# Changes to a nanobody against profilin-1

The target is profilin-1 (pfn-1) from Caenorhabditis elegans.

Target sequence: MSGWNAYIDTMTAAAPSIKRCAIVGAADGSVWARTEADNVFKASEEELKTFVALFNDVTQVPAKGADIEGVHYVVPRTEESLIFGKKENTGFFAVKTKSAVLIAVYEGPNEVAAQVRKAVESMQTYLNNAGY

Starting nanobody, numbered sequentially: QVQLQESGGGLVQPGGSLRLSCAASGFTFSTYDMYWVRQAPEKGLEWVSTISYSGSNTYYKDSVKGRFTVSRDNAKNTLYLQMNSLKPEDAAQYYCAKDYDILTGSFGPFDYRGQGTQVTVSS

Predicted structure:
Amino acid sequence: MSGWNAYIDTMTAAAPSIKRCAIVGAADGSVWARTEADNVFKASEEELKTFVALFNDVTQVPAKGADIEGVHYVVPRTEESLIFGKKENTGFFAVKTKSAVLIAVYEGPNEVAAQVRKAVESMQTYLNNAGY
Amino acid sequence: QVQLQESGGGLVQPGGSLRLSCAASGFTFSTYDMYWVRQAPEKGLEWVSTISYSGSNTYYKDSVKGRFTVSRDNAKNTLYLQMNSLKPEDAAQYYCAKDYDILTGSFGPFDYRGQGTQVTVSS
């Protein structure tokens, strides 16, 4: 079966309004897999290290917002293992698993955002159940 | 209440073509990503294709790439699946869905799908 790239393919097929996504290590933000080519997920190693550290205390994130791919997002809400960022008609959902953080950047209306969240949370549950 | 109704199935010879339609009502069709899913006898649900709300992004199961084309007409609230070069293994009940979880192979908690349309490829 496939490596981490197969999970990227699954997320984009599950929620086709995802524009870019990545699976990164929860401890250090190292990229395990990401969308490539015309839809390259372009976040620096330094930015990802800072981003995954937000999960150490998600209650601080709404006051500061979050940066990914050099874009600043307002963070209207967080949960223990989920950060939702919004900017105009785009946004991101990021979820933490045992070992990883899944980041999905999307474009579309609120109905699509809900579908993206469901797809990302389904993958979160799957990876956690598989021990990741 | 969400309603989805599939049509366009039938009996076709191997190599033939069918065009499936899915009429949607009871929700704002143009703001949802949509899915085609199929089920053959004694098998689980199998994801076939996904299309974004605007129609700009499409995805296909590997075994149907190049043969199937998903499309949508948001003005008519209709989803389509053009199936070319049909094979016996494509025979199944085809469903359109508003919610489908590719990882678990299941419809969403509200099971928004139609009753399906049968595609039979002669043997």

Nothing here is measured: all structures and outcomes are computed predictions.

## Aspartate 101 to glutamine, proline 109 to glutamate

Both changes lie in the binder's CDR3 loop, where Asp101 hydrogen-bonds to target Ser122 and Pro109 grazes target Lys118. The pair is likely a setback, so the starting design stays.

Gln101 loses the hydrogen bond and only brushes Lys118, while Glu109 makes no lasting contact. Binder Tyr100 gains contacts, but Tyr53, Ile102 and Leu103 lose some packing. The longer glutamine may shift the loop, though this candidate cannot separate the changes.

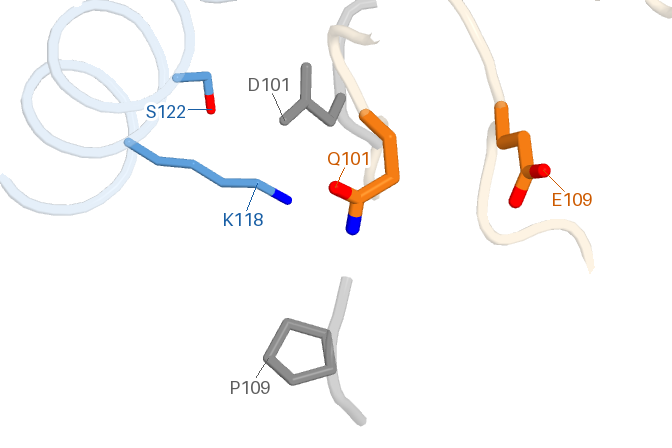
Aspartate 101 to glutamine and proline 109 to glutamate, with old side chains gray, new ones orange, and target Lys118 and Ser122 blue. In every panel, a dashed line is a polar contact in that particular model; only those that persist from model to model count as bonds in the text.

## Proline 109 to alanine

Binder Pro109, at the edge of target Lys118, now changes alone. The predicted effect on binding is neutral, and the change is dropped. Ala109 has no stable contact, suggesting that proline's light touch contributes little.

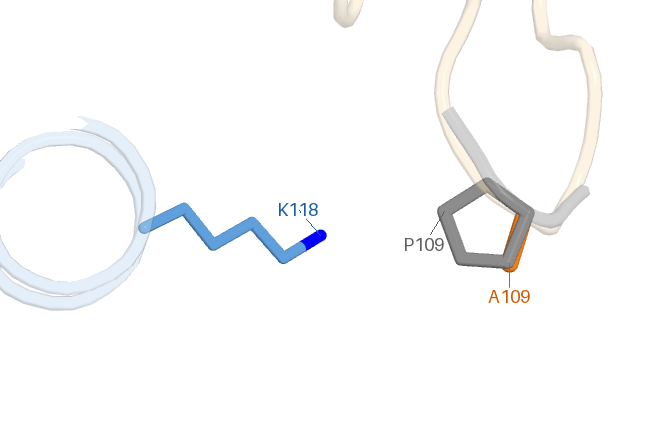
Proline 109 to alanine, with target Lys118.

## Proline 109 to glutamate, aspartate 111 to alanine

In CDR3, Pro109 brushes target Lys118 and Asp111 has no regular partner on the target. The modelled interface is about as good as that of the best design so far, which stays. Neither new residue engages the target, which may explain why the altered charges are tolerated.

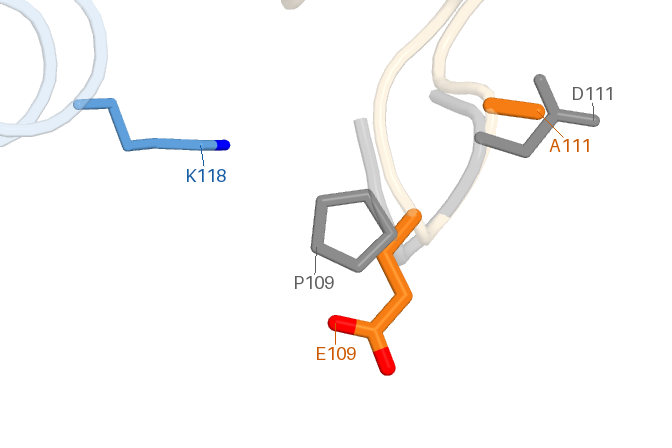
Proline 109 to glutamate and aspartate 111 to alanine, with target Lys118.

## Aspartate 99 to glutamine, proline 109 to glutamate

Asp99 in CDR3 forms a salt bridge with target Lys118, the residue that binder Pro109 grazes. This candidate is likely a wash and is not kept.

Neither replacement holds a contact, so the salt bridge seems dispensable. Exposed charge pairs often gain little over interacting with water.

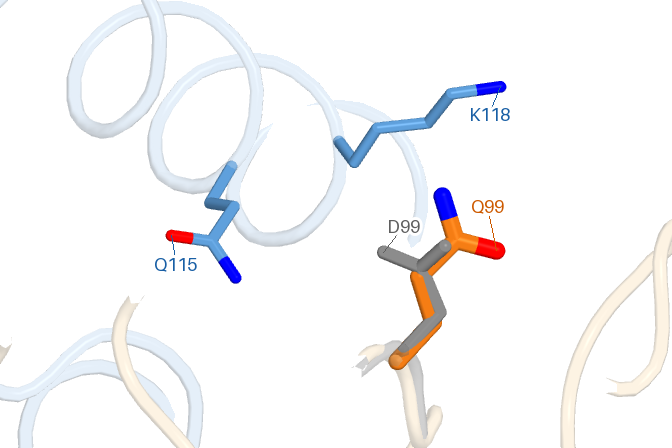
Aspartate 99 to glutamine, with target Gln115 and Lys118.

## Aspartate 99 to tryptophan, serine 106 to tyrosine

Binder Asp99 pairs with target Lys118, while Ser106, further along CDR3, has no lasting contact. The predicted effect on binding is strongly positive, and this becomes the best design so far.

Trp99 lies against Ala114, Gln115 and Lys118 on a target helix, whereas Tyr106 finds no partner. The broad ring probably buries the alanine and the aliphatic stems of the other two residues. That makes it the likelier contributor, although the changes are not separated here.

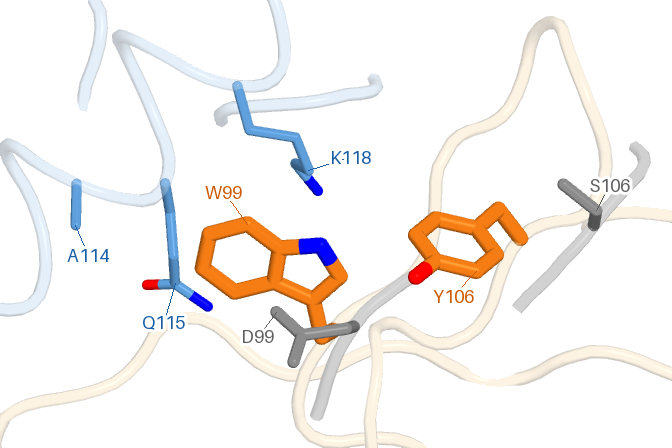
Aspartate 99 to tryptophan and serine 106 to tyrosine, with target Ala114, Gln115 and Lys118.

## Threonine 28 to serine, tyrosine 106 to serine, proline 109 to glutamate, tyrosine 112 to serine

Thr28 is in CDR1 and the others are in CDR3; none consistently touches the target. The resulting interface is likely better than that of the best design so far, and all four changes carry forward.

The new residues also lack stable contacts, and binder Tyr53 loses its packing against target Ser17, so the contacts do not explain the gain. Tyr106 appears unnecessary.

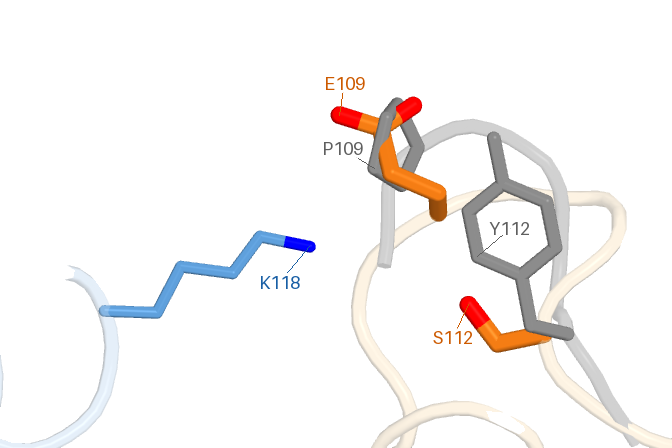
Tyrosine 112 to serine and proline 109 to glutamate, with target Lys118.

## Serine 28 to threonine, serine 54 to threonine, tyrosine 100 to histidine

These residues sit in CDR1, CDR2 and CDR3 respectively, all without persistent target contacts. The combination is likely a major setback and is discarded.

The replacements gain no partners. Binder Asp33 now rests against target Gln115, but binder Tyr32 loses Gln115 and Trp99 loses target Ala119. Tyr100 may support the shape of CDR3, though its role is not isolated.

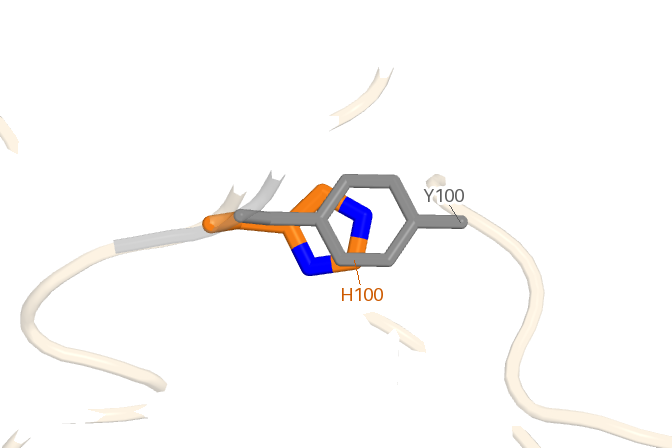
Tyrosine 100 to histidine, with no target residue near enough to draw.

## Serine 28 to threonine, tryptophan 99 to aspartate, serine 112 to histidine

Binder Trp99 covers target Gln115, Lys118 and Ala119, while Ser28 and Ser112 have no steady partners. The computed effect on binding is strongly negative, and none of the changes is kept.

Asp99 restores the salt bridge to Lys118, and the other new residues stay unengaged. Binder Tyr35, Thr50 and Tyr53 gain packing, while Tyr32 loses Gln115. The charge pair is probably a poor substitute for the ring's coverage.

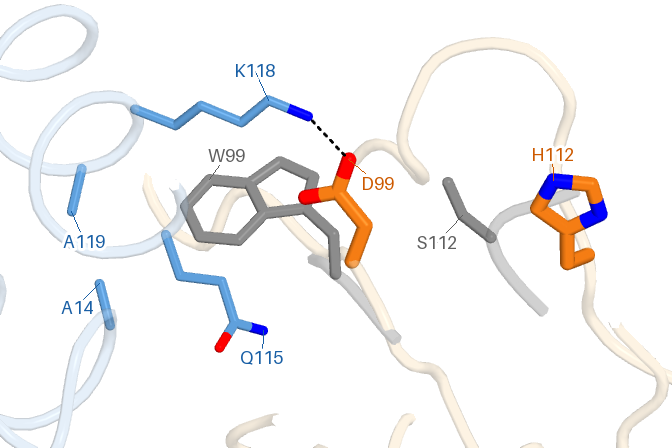
Tryptophan 99 to aspartate and serine 112 to histidine, with target Ala14, Gln115, Lys118 and Ala119.

## Serine 54 to threonine, threonine 104 to serine

Ser54 in CDR2 has no lasting contact, and Thr104 in CDR3 skims target Ser122. The interface is likely slightly better than that of the best design so far, and both changes carry forward.

Neither new residue holds a contact, and binder Leu103 loses its packing against Ser122, leaving the small gain unexplained. Thr54 now looks a less likely cause of the setback seen with His100.

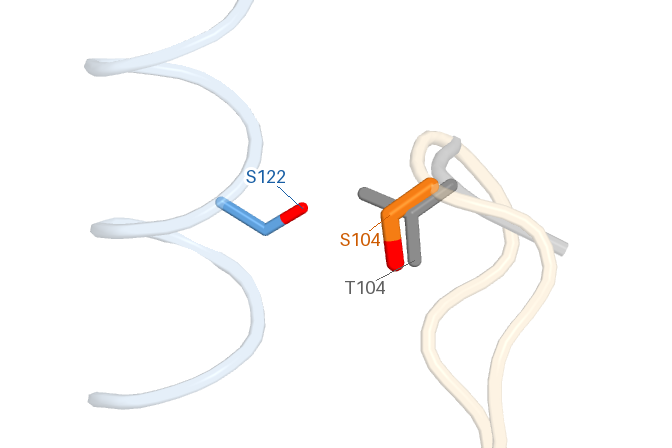
Threonine 104 to serine, with target Ser122.

## Serine 28 to threonine, isoleucine 102 to leucine, serine 104 to threonine

Ile102 in CDR3 rests on target Ala13 and Ala14; neither binder serine has a regular partner. The set is likely a wash and is not adopted.

Leu102 covers the same alanines, while binder Thr104 grazes target Ser122 and Leu103 settles against it again. The alanine patch seems to accept either hydrophobic isomer.

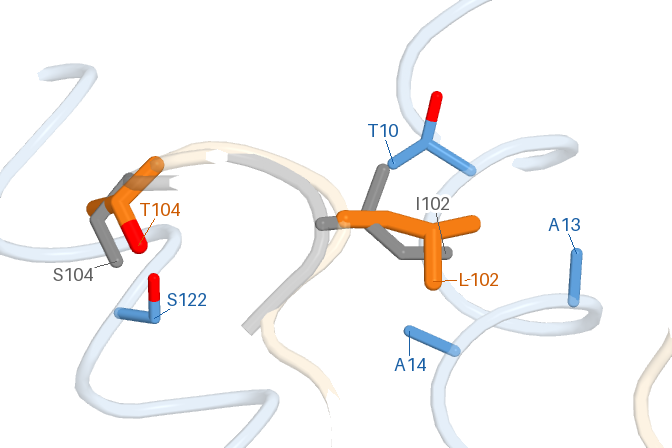
Isoleucine 102 to leucine and serine 104 to threonine, with target Thr10, Ala13, Ala14 and Ser122.

## Serine 28 to threonine, aspartate 101 to proline, serine 104 to threonine

Of these binder residues, only Asp101 holds a contact, its hydrogen bond to target Ser122. The expected effect on binding is strongly negative, so the candidate is dropped.

None of the replacements engages the target. Binder Thr50 gains packing against target Ala13, but Tyr32 loses target Gln115 and Asp33 loses its bond to the backbone of target Ser17. Since the preceding candidate tolerates both threonines, proline is the likely cause: it removes the hydrogen-bonding side chain and constrains the backbone.

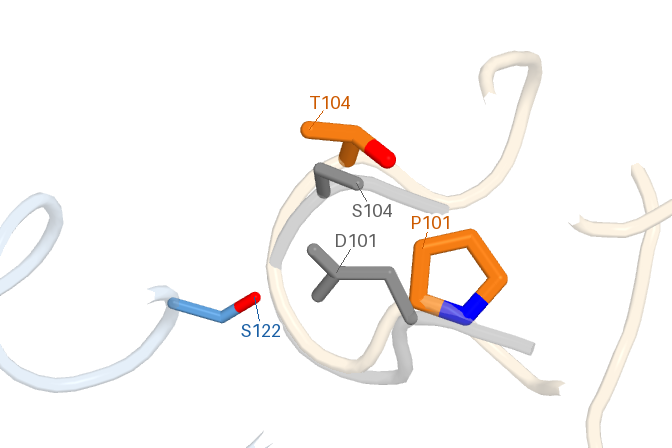
Aspartate 101 to proline and serine 104 to threonine, with target Ser122.

## Serine 28 to threonine, serine 104 to threonine, aspartate 111 to glutamine

None of these binder residues keeps a target contact. The predicted interface roughly matches that of the best design so far, which stays.

Thr104 brushes target Ser122 and binder Leu103 regains packing there, while Thr28 and Gln111 remain unengaged. As with alanine earlier, removing the charge at binder position 111 seems to matter little.

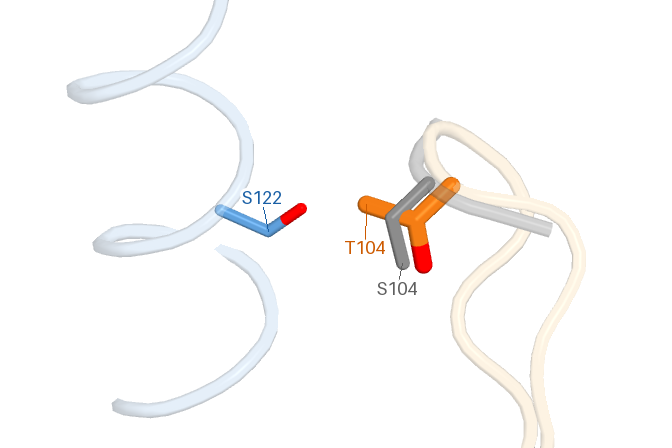
Serine 104 to threonine, with target Ser122.

## Serine 28 to threonine, serine 104 to threonine, serine 106 to lysine

All three binder serines lack stable target contacts. The changes likely make little difference and are not retained. Only Thr104 reaches the target, lightly, at Ser122. Lys106 finds no target partner, which probably leaves its charge with little to contribute.

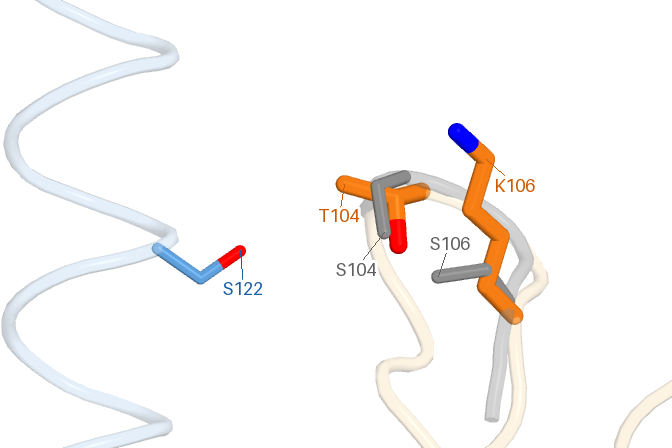
Serine 104 to threonine and serine 106 to lysine, with target Ser122.

## Tryptophan 99 to histidine

Binder Trp99, spanning target Gln115, Lys118 and Ala119, changes alone. The predicted effect on binding is strongly negative, and tryptophan stays.

His99 merely grazes Lys118. Binder Asp33, Thr50 and Tyr53 gain packing, but Tyr32 loses target Gln115, Leu103 loses target Tyr126, and Asp33 loses its bond to the backbone of target Ser17. This candidate isolates position 99, and suggests that a smaller, more polar ring cannot cover the helix as tryptophan does.

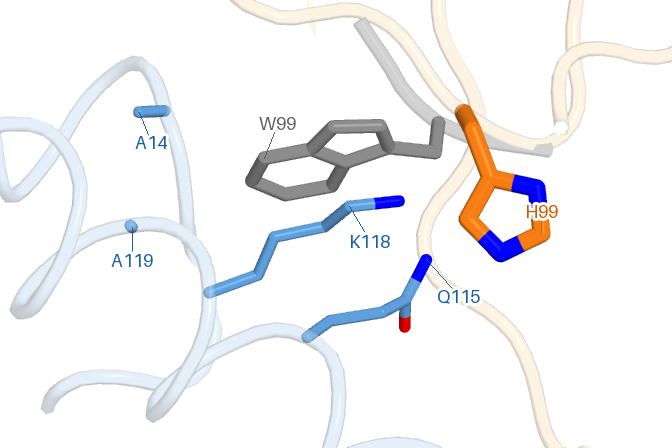
Tryptophan 99 to histidine, with target Ala14, Gln115, Lys118 and Ala119.

## The best design and what the predictions favor

Best design overall: QVQLQESGGGLVQPGGSLRLSCAASGFSFSTYDMYWVRQAPEKGLEWVSTISYTGSNTYYKDSVKGRFTVSRDNAKNTLYLQMNSLKPEDAAQYYCAKWYDILSGSFGEFDSRGQGTQVTVSS

It differs from the start at Ser28, Thr54, Trp99, Ser104, Glu109 and Ser112. It is predicted to be far better, and its interface is modelled with confidence.

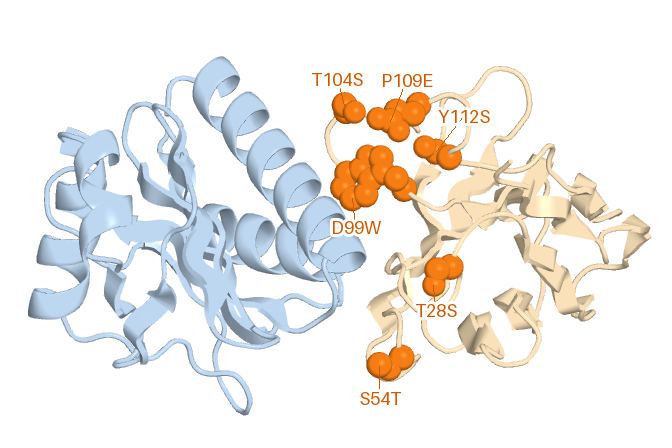
The final complex, with the target pale blue, the binder pale orange and side chains that differ from the start as orange spheres.

The predictions favor a large aromatic side chain at binder position 99, with tryptophan covering target Gln115, Lys118 and Ala119. They also favor a short hydrogen-bond acceptor, aspartate, at 101 facing target Ser122. Hydrophobic residues follow: isoleucine or leucine at 102 on target Ala13 and Ala14, and Leu103, never varied, on target Thr10, Met123 and Tyr126.

The remaining contact positions are also unvaried, so their preferences are untested. Binder Asp33, Tyr35, Trp47, Thr50, Ser52, Asn57 and Tyr59 meet the target between Thr12 and Ser17 through packing and hydrogen bonds, mostly to its backbone. Binder Thr31, Tyr32, Tyr53 and Lys98 meet it between Gly108 and Gln115.

Binder positions 28, 106, 109 and 111 appear tolerant. The predictions argue against aspartate or histidine in place of Trp99 and, on evidence from combined changes, against glutamine or proline at 101 and histidine at 100.